Editing a minibinder against a DUF4447 family protein

The target is a DUF4447 family protein from Kiloniella: MTPAEFKTLRESLWLSQQDVADLANVQKRTVQYWESGNRPRGVPDDVSDLIKRLDALVEGTVLNVVEFITDCGEKPEKAVFLRYNSNEDLKKYKPHDHQALGSVKVHSAMVDRIRTALSRLDVETRITFMDPDKYEQWRLAEGFEDGEDTRAKWASQQVE

The starting binder is: MIEFFLDKDGRLLIYFIGKKLVIEPHFPNSREELIAAIRKALEQAKNIKSPPIREYVLRKGSKRLAELE

Folding the sequences together gives this model.
């Protein structure tokens, strides 16, 4: 993987150099060296494999959404997606997504790639933040338990 | 509300609310969790009013379950 290819993939996943440093357990300056293009060798193979794996998980999900939309026989009027403001919020509601993707930024990049793909299919997409304070206040007032279906209902109400 | 599972690389949580779809990718913690979620989606598929969507969920879910078992 060339320095330019690594930088391109990192940015496409909305990861800062610090985010990659945290994921790879290195200093930010080390990531800067990998991208400088002034070195005879590029990014280490294990770091290259890490970022390729994240991209593959994201692209696999995008393809799954596209397959559903094209194969289900009905085009929805709009598709609604939740996005999370922080790693803490993602860990709270979608801990396995955070474990698989490593960062809320990768999750948000995935949502954006899905949006772009659905735009090409003439499917309107709406994106709303999970707001834990507003969601929990609403959920408790309605008497709902927290769950994937409850969060989906909340999300649908946040957009017209 | 409908859950749908596509494969082991990822799954979609799909909820039909009026004219809107709420779609959320969900990464299963284990093969057992994935199998359980597909079985739940197949049971819930009987409540889908749209025949094309119901047939899609039943076809893909049954195929995926057979591959995992």
């Amino acid at each position: 993987m060339t320095p330019a290819e690594f930088k391109t993939l990192r940015e496409s996943l909305w990861l800062s150099q610090q985010d990659v440093a945290d994921l790879a357990n290195v200093q930010k300056r080390t990531v800067q060296y990998w991208e400088s293009g002034n070195r005879p060798r590029g990014v280490p193979d294990d770091v290259s494999d890490l970022i390729k794996r994240l991209d593959a998980l994201v692209e696999g999900t995008v393809l799954n959404v596209v397959e559903f939309i094209t194969d289900c026989g009905e085009k929805p009027e709009k598709a609604v997606f939740l996005r999370y403001n922080s790693n803490e919020d993602l860990k709270k509601y979608k801990p396995h997504d955070h474990q698989a993707l490593g960062s809320v930024k990768v999750h948000s990049a995935m949502v954006d790639r899905i949006r772009t793909a659905l735009s090409r299919l003439d499917v309107e997409t709406r994106i709303t933040f999970m707001d834990p304070d507003k969601y929990e206040q609403w959920r408790l007032a309605e008497g709902f338990e927290d769950g994937e279906d409850t969060r989906a209902k909340w999300a649908s109400q946040q957009v017209e | 509300m409908i859950e749908f599972f596509l494969d082991k690389d990822g799954r979609l949580l799909i909820y039909f609310i009026g004219k809107k779809l709420v779609i959320e990718p969900h990464f299963p913690n284990s093969r057992e969790e994935l199998i359980a979620a597909i079985r739940k989606a197949l049971e819930q598929a009987k409540n889908i009013k749209s025949p094309p969507i119901r047939e899609y969920v039943l076809r893909k879910g049954s195929k995926r379950l057979a591959e995992l078992e």

All structures and binding effects here come from computation, and none has been measured.

In the starting binder, our first parent, L12 rests against target N64 and V65, and V22 against target A152 and S156. Would L12->R/V22->W be worth keeping? Prediction: No, binding declines sharply, and the binder cannot be placed reliably. A charge beside a nonpolar patch or a bulky ring in a small space could each be responsible.

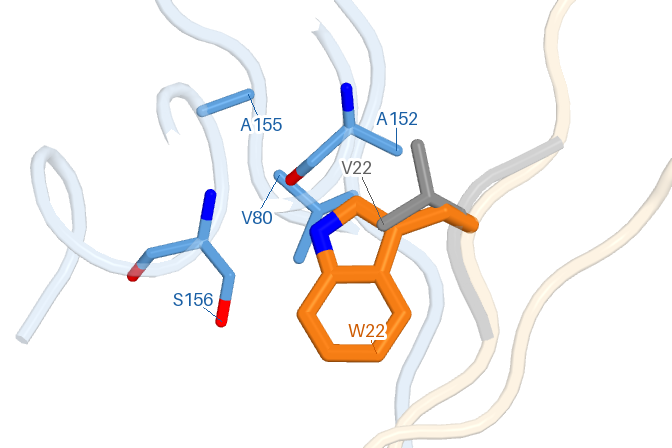
V22->W near target V80, A152, A155 and S156, with the old side chain gray, the new one orange and target residues blue. The close-ups each come from a single predicted structure, whose polar contacts are dashed; a bond that most other predictions lack is treated as absent in the text.

Binder D9, in a loop, only grazes target L57. Should we expect D9->Y to keep, gain or lose binding? Prediction: Likely to keep it. The tyrosine reaches target G60, apparently to little benefit, and the parent stays.

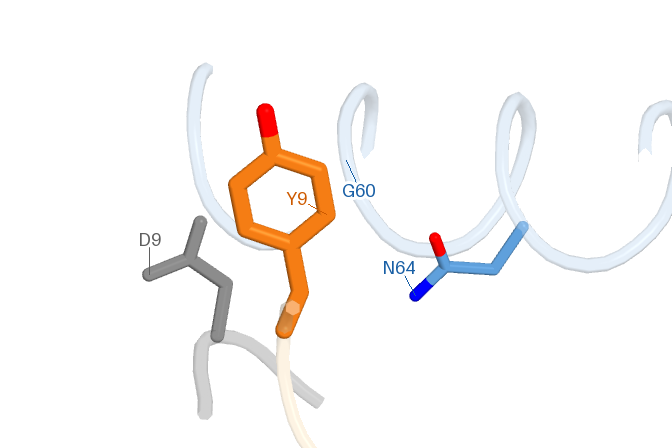
D9->Y beside target G60 and N64.

Binder L12 meets target N64 and V65, while binder K60 forms a salt bridge with target E67. Is L12->D/K60->H a weaker or stronger partner? Prediction: Weaker, it appears, with an uncertain placement. Aspartate suits a nonpolar contact poorly and histidine is mostly uncharged, so either edit may cost something.

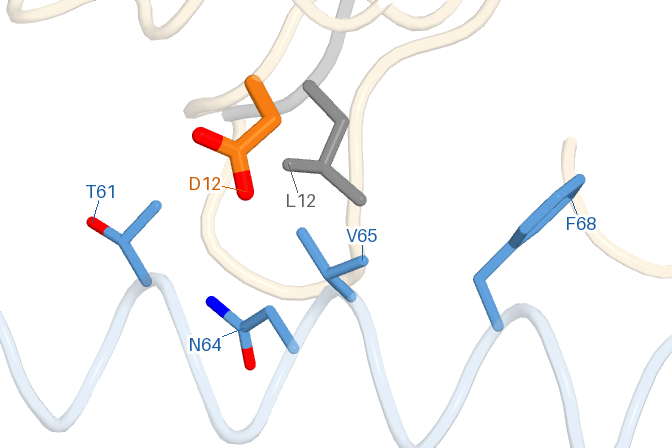
L12->D among target T61, N64, V65 and F68.

Binder I23 lies against target V65 and F81 and hydrogen-bonds to V80 through the backbone; binder S50 hydrogen-bonds to target E74. Would swapping the parent for I23->V/S50->E improve our hit? Prediction: No, a setback, and no dependable complex emerges. Valine may underfill the site, or glutamate may repel E74.

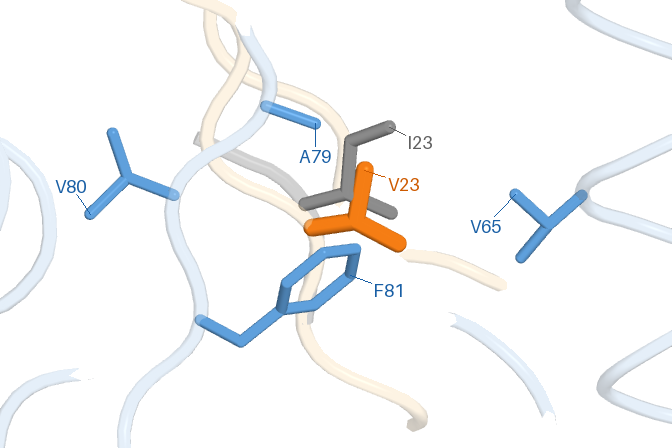
I23->V with target V65, A79, V80 and F81.

Binder E24 bonds to target Y84 and K94 but sits near the like charge of E148, and binder E33 brushes target H96. Is E24->D/E33->R worth adopting? Prediction: Not especially; binding barely changes. D24 keeps the K94 salt bridge, loses the Y84 bond and now neighbors acidic target D97, while R33 hydrogen-bonds to H96. Gains and losses may cancel.

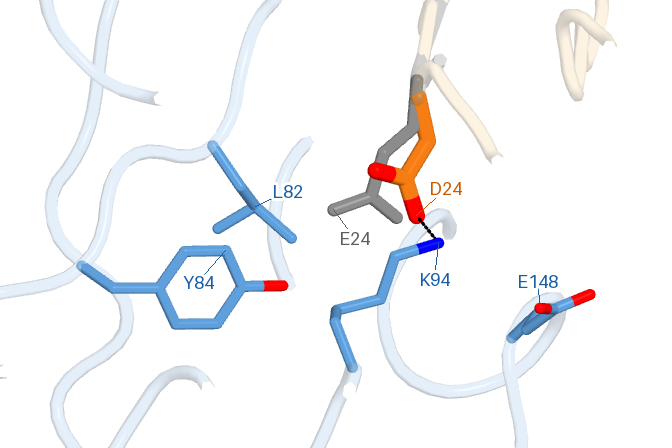
E24->D near target L82, Y84, K94 and E148.

Binder F16, on the second strand, leans on target F68. Is F16->W expected to keep, gain or lose binding? Prediction: Likely to gain, and this variant becomes the parent. The larger ring lies along target E74, K75 and P76, and covering that loop probably helps. Binder D7 and K8 also gain hydrogen bonds to target N64, though binder E24 loses its salt bridge.

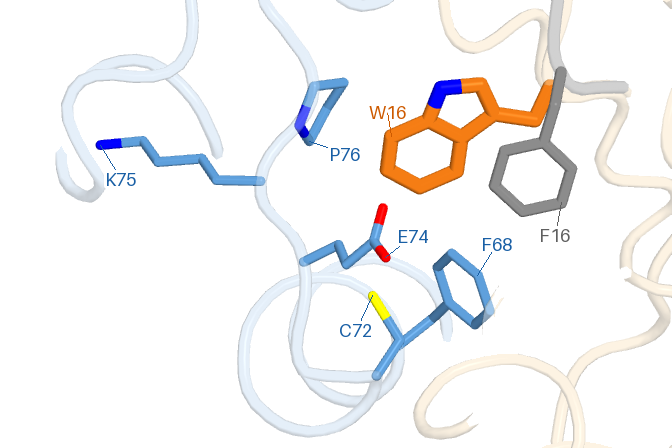
F16->W with target F68, C72, E74, K75 and P76.

Binder Y15 spans target E148, D149 and A152, and binder L12 adjoins target N64 and V65. Does L12->Y/Y15->K make a weaker or stronger partner? Prediction: Weaker, it appears. Y12 finds no lasting contact, and K15 touches only A152, forming no salt bridge with the nearby acids. Lost surface coverage at either position could explain it.

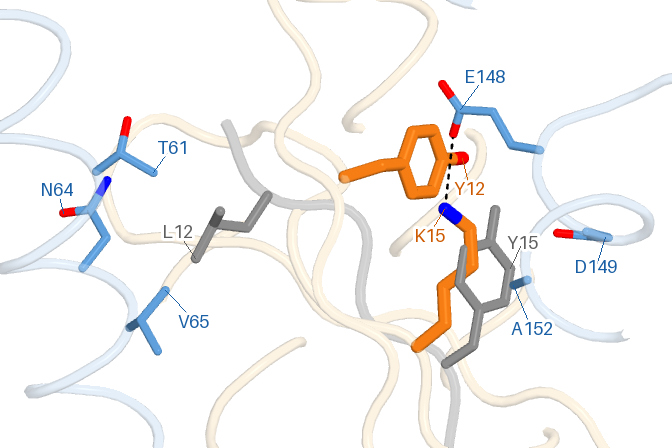
L12->Y/Y15->K with target N64, V65, E148, D149 and A152.

Binder I53, on the second helix, touches target C72 and E74. Would changing it along with Y15, that ring over target E148, D149 and A152, as Y15->L/I53->K, improve our hit? Prediction: No, a setback. K53 gains a salt bridge with E74 but leaves C72, and L15 leaves E148. The new charge pair seems not to repay the lost packing.

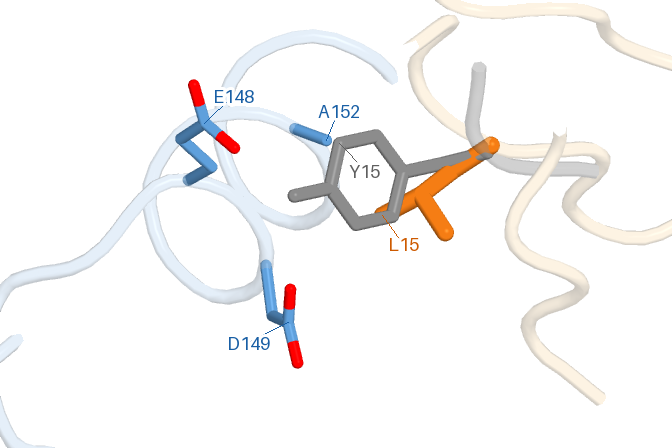
Y15->L beside target E148, D149 and A152.

In this parent, binder D9 hydrogen-bonds to target N64, and binder N29 to target H96. Would D9->N/N29->P be worth keeping? Prediction: Yes, binding improves, giving us a new parent. Both hydrogen bonds go, although P29 still rests on H96, and binder L6 and W16 now reach target F68. Proline may stiffen its loop, but neither edit can be credited alone.

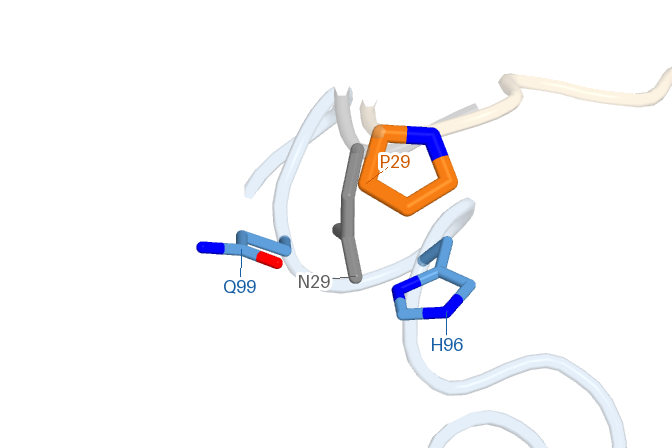
N29->P near target H96 and Q99.

Binder I14 sits against target F68. Will I14->V keep, gain or lose binding? Prediction: Likely to lose it. Valine still touches F68, but binder L6 and W16 no longer do. Removing a single carbon seems to loosen the nonpolar cluster around that ring.

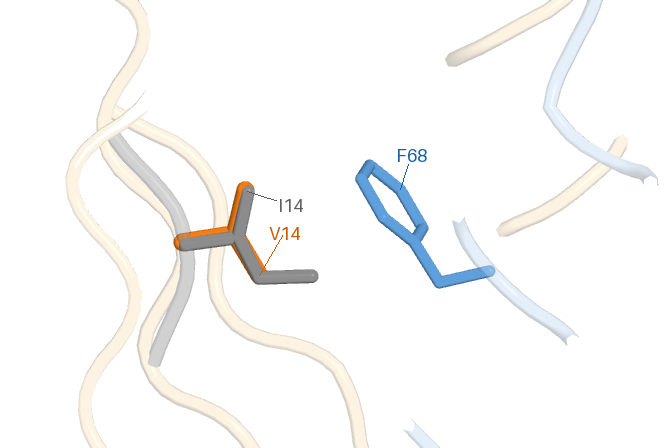
I14->V against target F68.

Binder K19 makes a backbone hydrogen bond with target E77, and binder E24 engages target L82, Y84 and K94. Is K19->N/E24->D a weaker or stronger partner? Prediction: Much weaker, it appears. Those contacts all persist, and N19 even adds a hydrogen bond to E77, so they do not explain the drop. E24->D appeared in a neutral variant earlier, which casts suspicion on removing the lysine beside acidic E77, though the parent differed then.

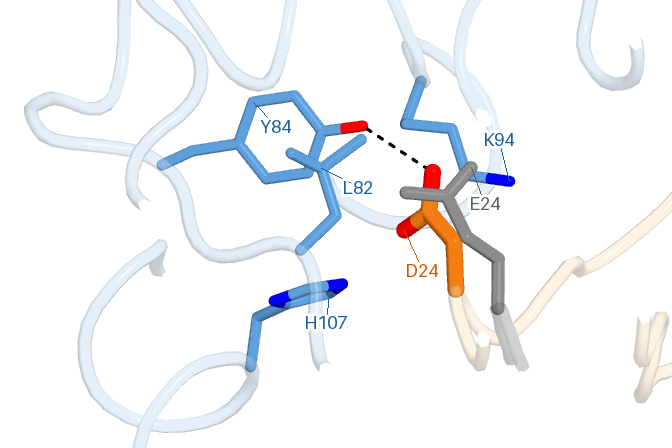
E24->D with target L82, Y84, K94 and H107.

Binder L13 touches target E148, while binder Y15 covers target E148, D149 and A152 and hydrogen-bonds to the D149 backbone. Would L13->I/Y15->L improve on the parent? Prediction: No, a setback. Neither new residue holds on to the target, so this strand probably loses much of its grip on that helix.

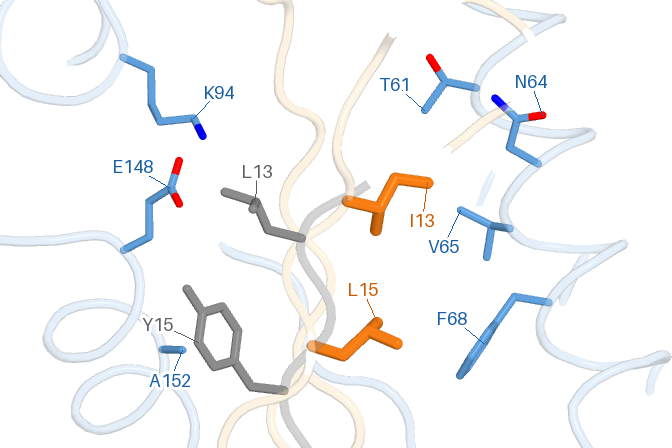
L13->I/Y15->L with target residues including F68, K94, E148 and A152.

Binder I23 fits against target V65 and F81, and binder I53 now touches only target E74. Is I23->A/I53->R worth adopting? Prediction: No, binding declines. A23 keeps its backbone bond to target V80 and its F81 contact but no longer reaches V65. R53 pairs with E74, which again may not make up for lost nonpolar packing.

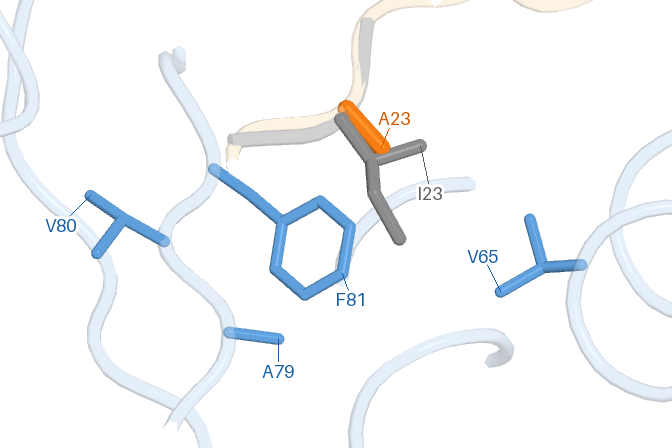
I23->A among target V65, A79, V80 and F81.

Binder V22 nestles by target A152 and S156, and binder H26 skims target K94, D97 and E148. Should V22->L/H26->Y keep, gain or lose binding? Prediction: Likely to lose it. L22 touches target V80, A152 and A155 but leaves S156, and Y26 makes no consistent contact. Position 22 may prefer a small side chain, though neither enlargement there comes alone.

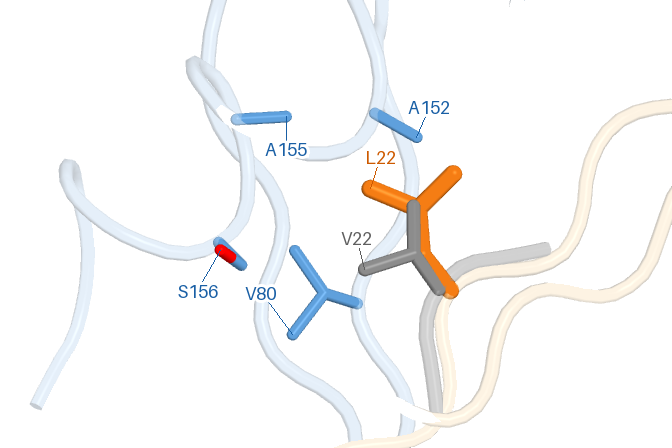
V22->L with target V80, A152, A155 and S156.

Binder K8 has no stable contact in this parent, while binder E24 touches target L82, hydrogen-bonds to Y84 and forms a salt bridge with K94. Is K8->V/E24->F a weaker or stronger partner? Prediction: Stronger, it appears, and it takes over as parent. V8 stays clear of the target, while F24 trades the polar bonds for packing against target L82, E148, R151 and A152. The ring plausibly suits the nonpolar parts of those side chains, though its effect is not isolated.

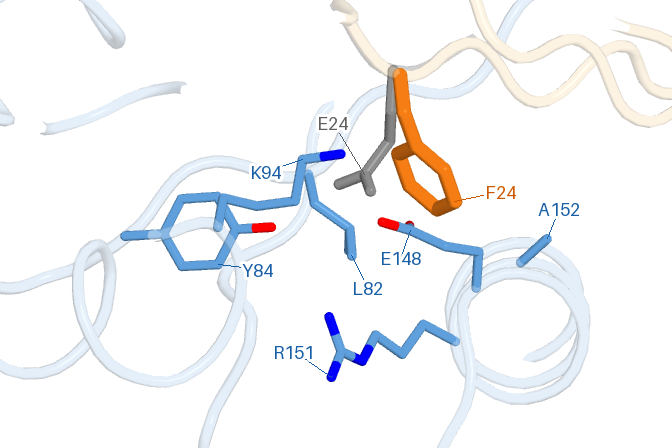
E24->F among target L82, Y84, K94, E148, R151 and A152.

Binder R11 just brushes target N64, and binder F27 lies among target D97, A100, L101 and M110. Would R11->F/F27->L improve our hit? Prediction: No, a large setback. F11 settles against N64, and L27 gains a backbone hydrogen bond to D97 but falls short of M110. An underfilled pocket is plausible, although the edit at 11 may share the blame.

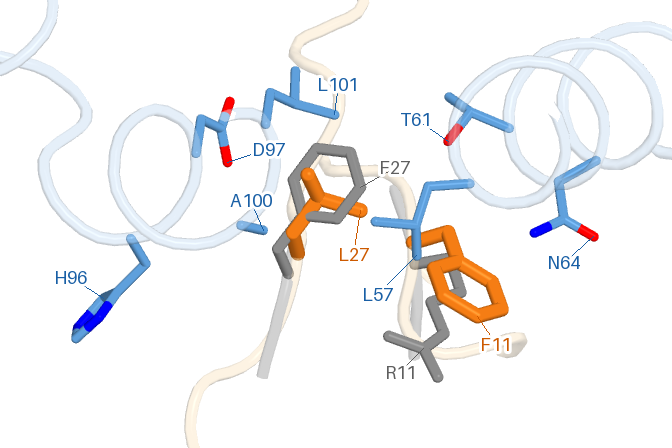
R11->F/F27->L with target residues including N64, D97, A100 and L101.

Binder I23 still lies against target V65 and F81, its backbone paired with V80. Would I23->K be worth keeping? Prediction: No, binding declines steeply, and the binder's position becomes uncertain. This lone edit probably puts a charge where a nonpolar side chain is needed.

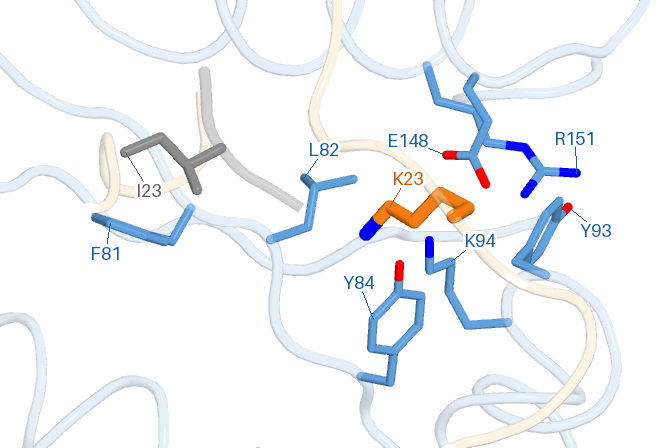
I23->K laid onto the earlier design's pose, with target residues including F81, L82, Y84 and K94.

Binder S50 hydrogen-bonds to target E74, and binder Y56 rests on target F68, D71 and C72. Is S50->I/Y56->K expected to keep, gain or lose binding? Prediction: Likely to gain, so it replaces the parent. I50 only grazes target G73, while K56 forms a salt bridge with D71. Binder K60 and V57 also reach D71, so better charge matching along this helix may be the reason, though the edits are not tested separately.

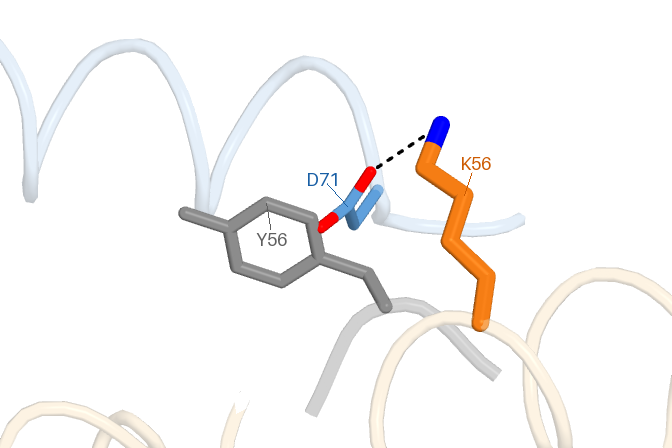
Y56->K beside target D71, with the old binder laid onto the new pose.

This variant is the best overall, carrying K8->V/D9->N/F16->W/E24->F/S50->I/Y56->K together with N29->P. It is predicted to bind far better than the start, and its modelled interface is confident.

The final sequence is: MIEFFLDVNGRLLIYWIGKKLVIFPHFPPSREELIAAIRKALEQAKNIKIPPIREKVLRKGSKRLAELE

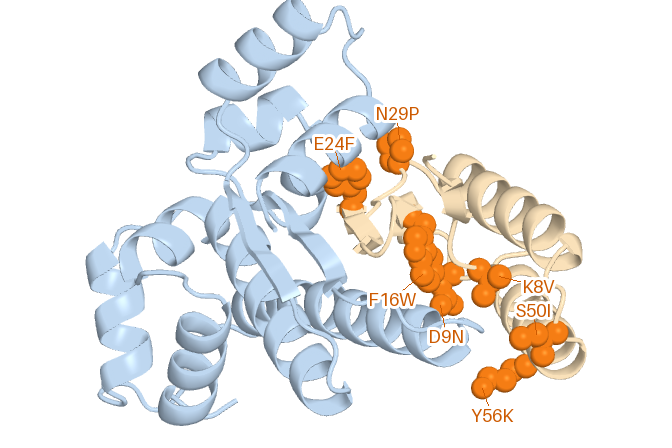
The whole final complex, with the target pale blue, the binder pale orange and side chains that differ from the start as orange spheres.

What, then, does this target want? The predictions favor a binder strand whose L21 and I23 pair backbones with target K78 and V80, surrounded by well-fitted nonpolar side chains. Single edits give the clearest support: isoleucine at 23 against target V65 and F81, isoleucine at 14 against target F68, and tryptophan at 16 along target E74 and P76. Paired edits suggest leucine at 12, tyrosine at 15, valine at 22 and phenylalanine at both 24 and 27, with lysines at 19, 56 and 60 facing target E77, D71 and E67.

The predictions argue against putting charge at binder 12 or 23, shrinking 14, 15, 23 or 27, and enlarging 22. A salt bridge from binder 53 to target E74 does not rescue variants that give up packing elsewhere.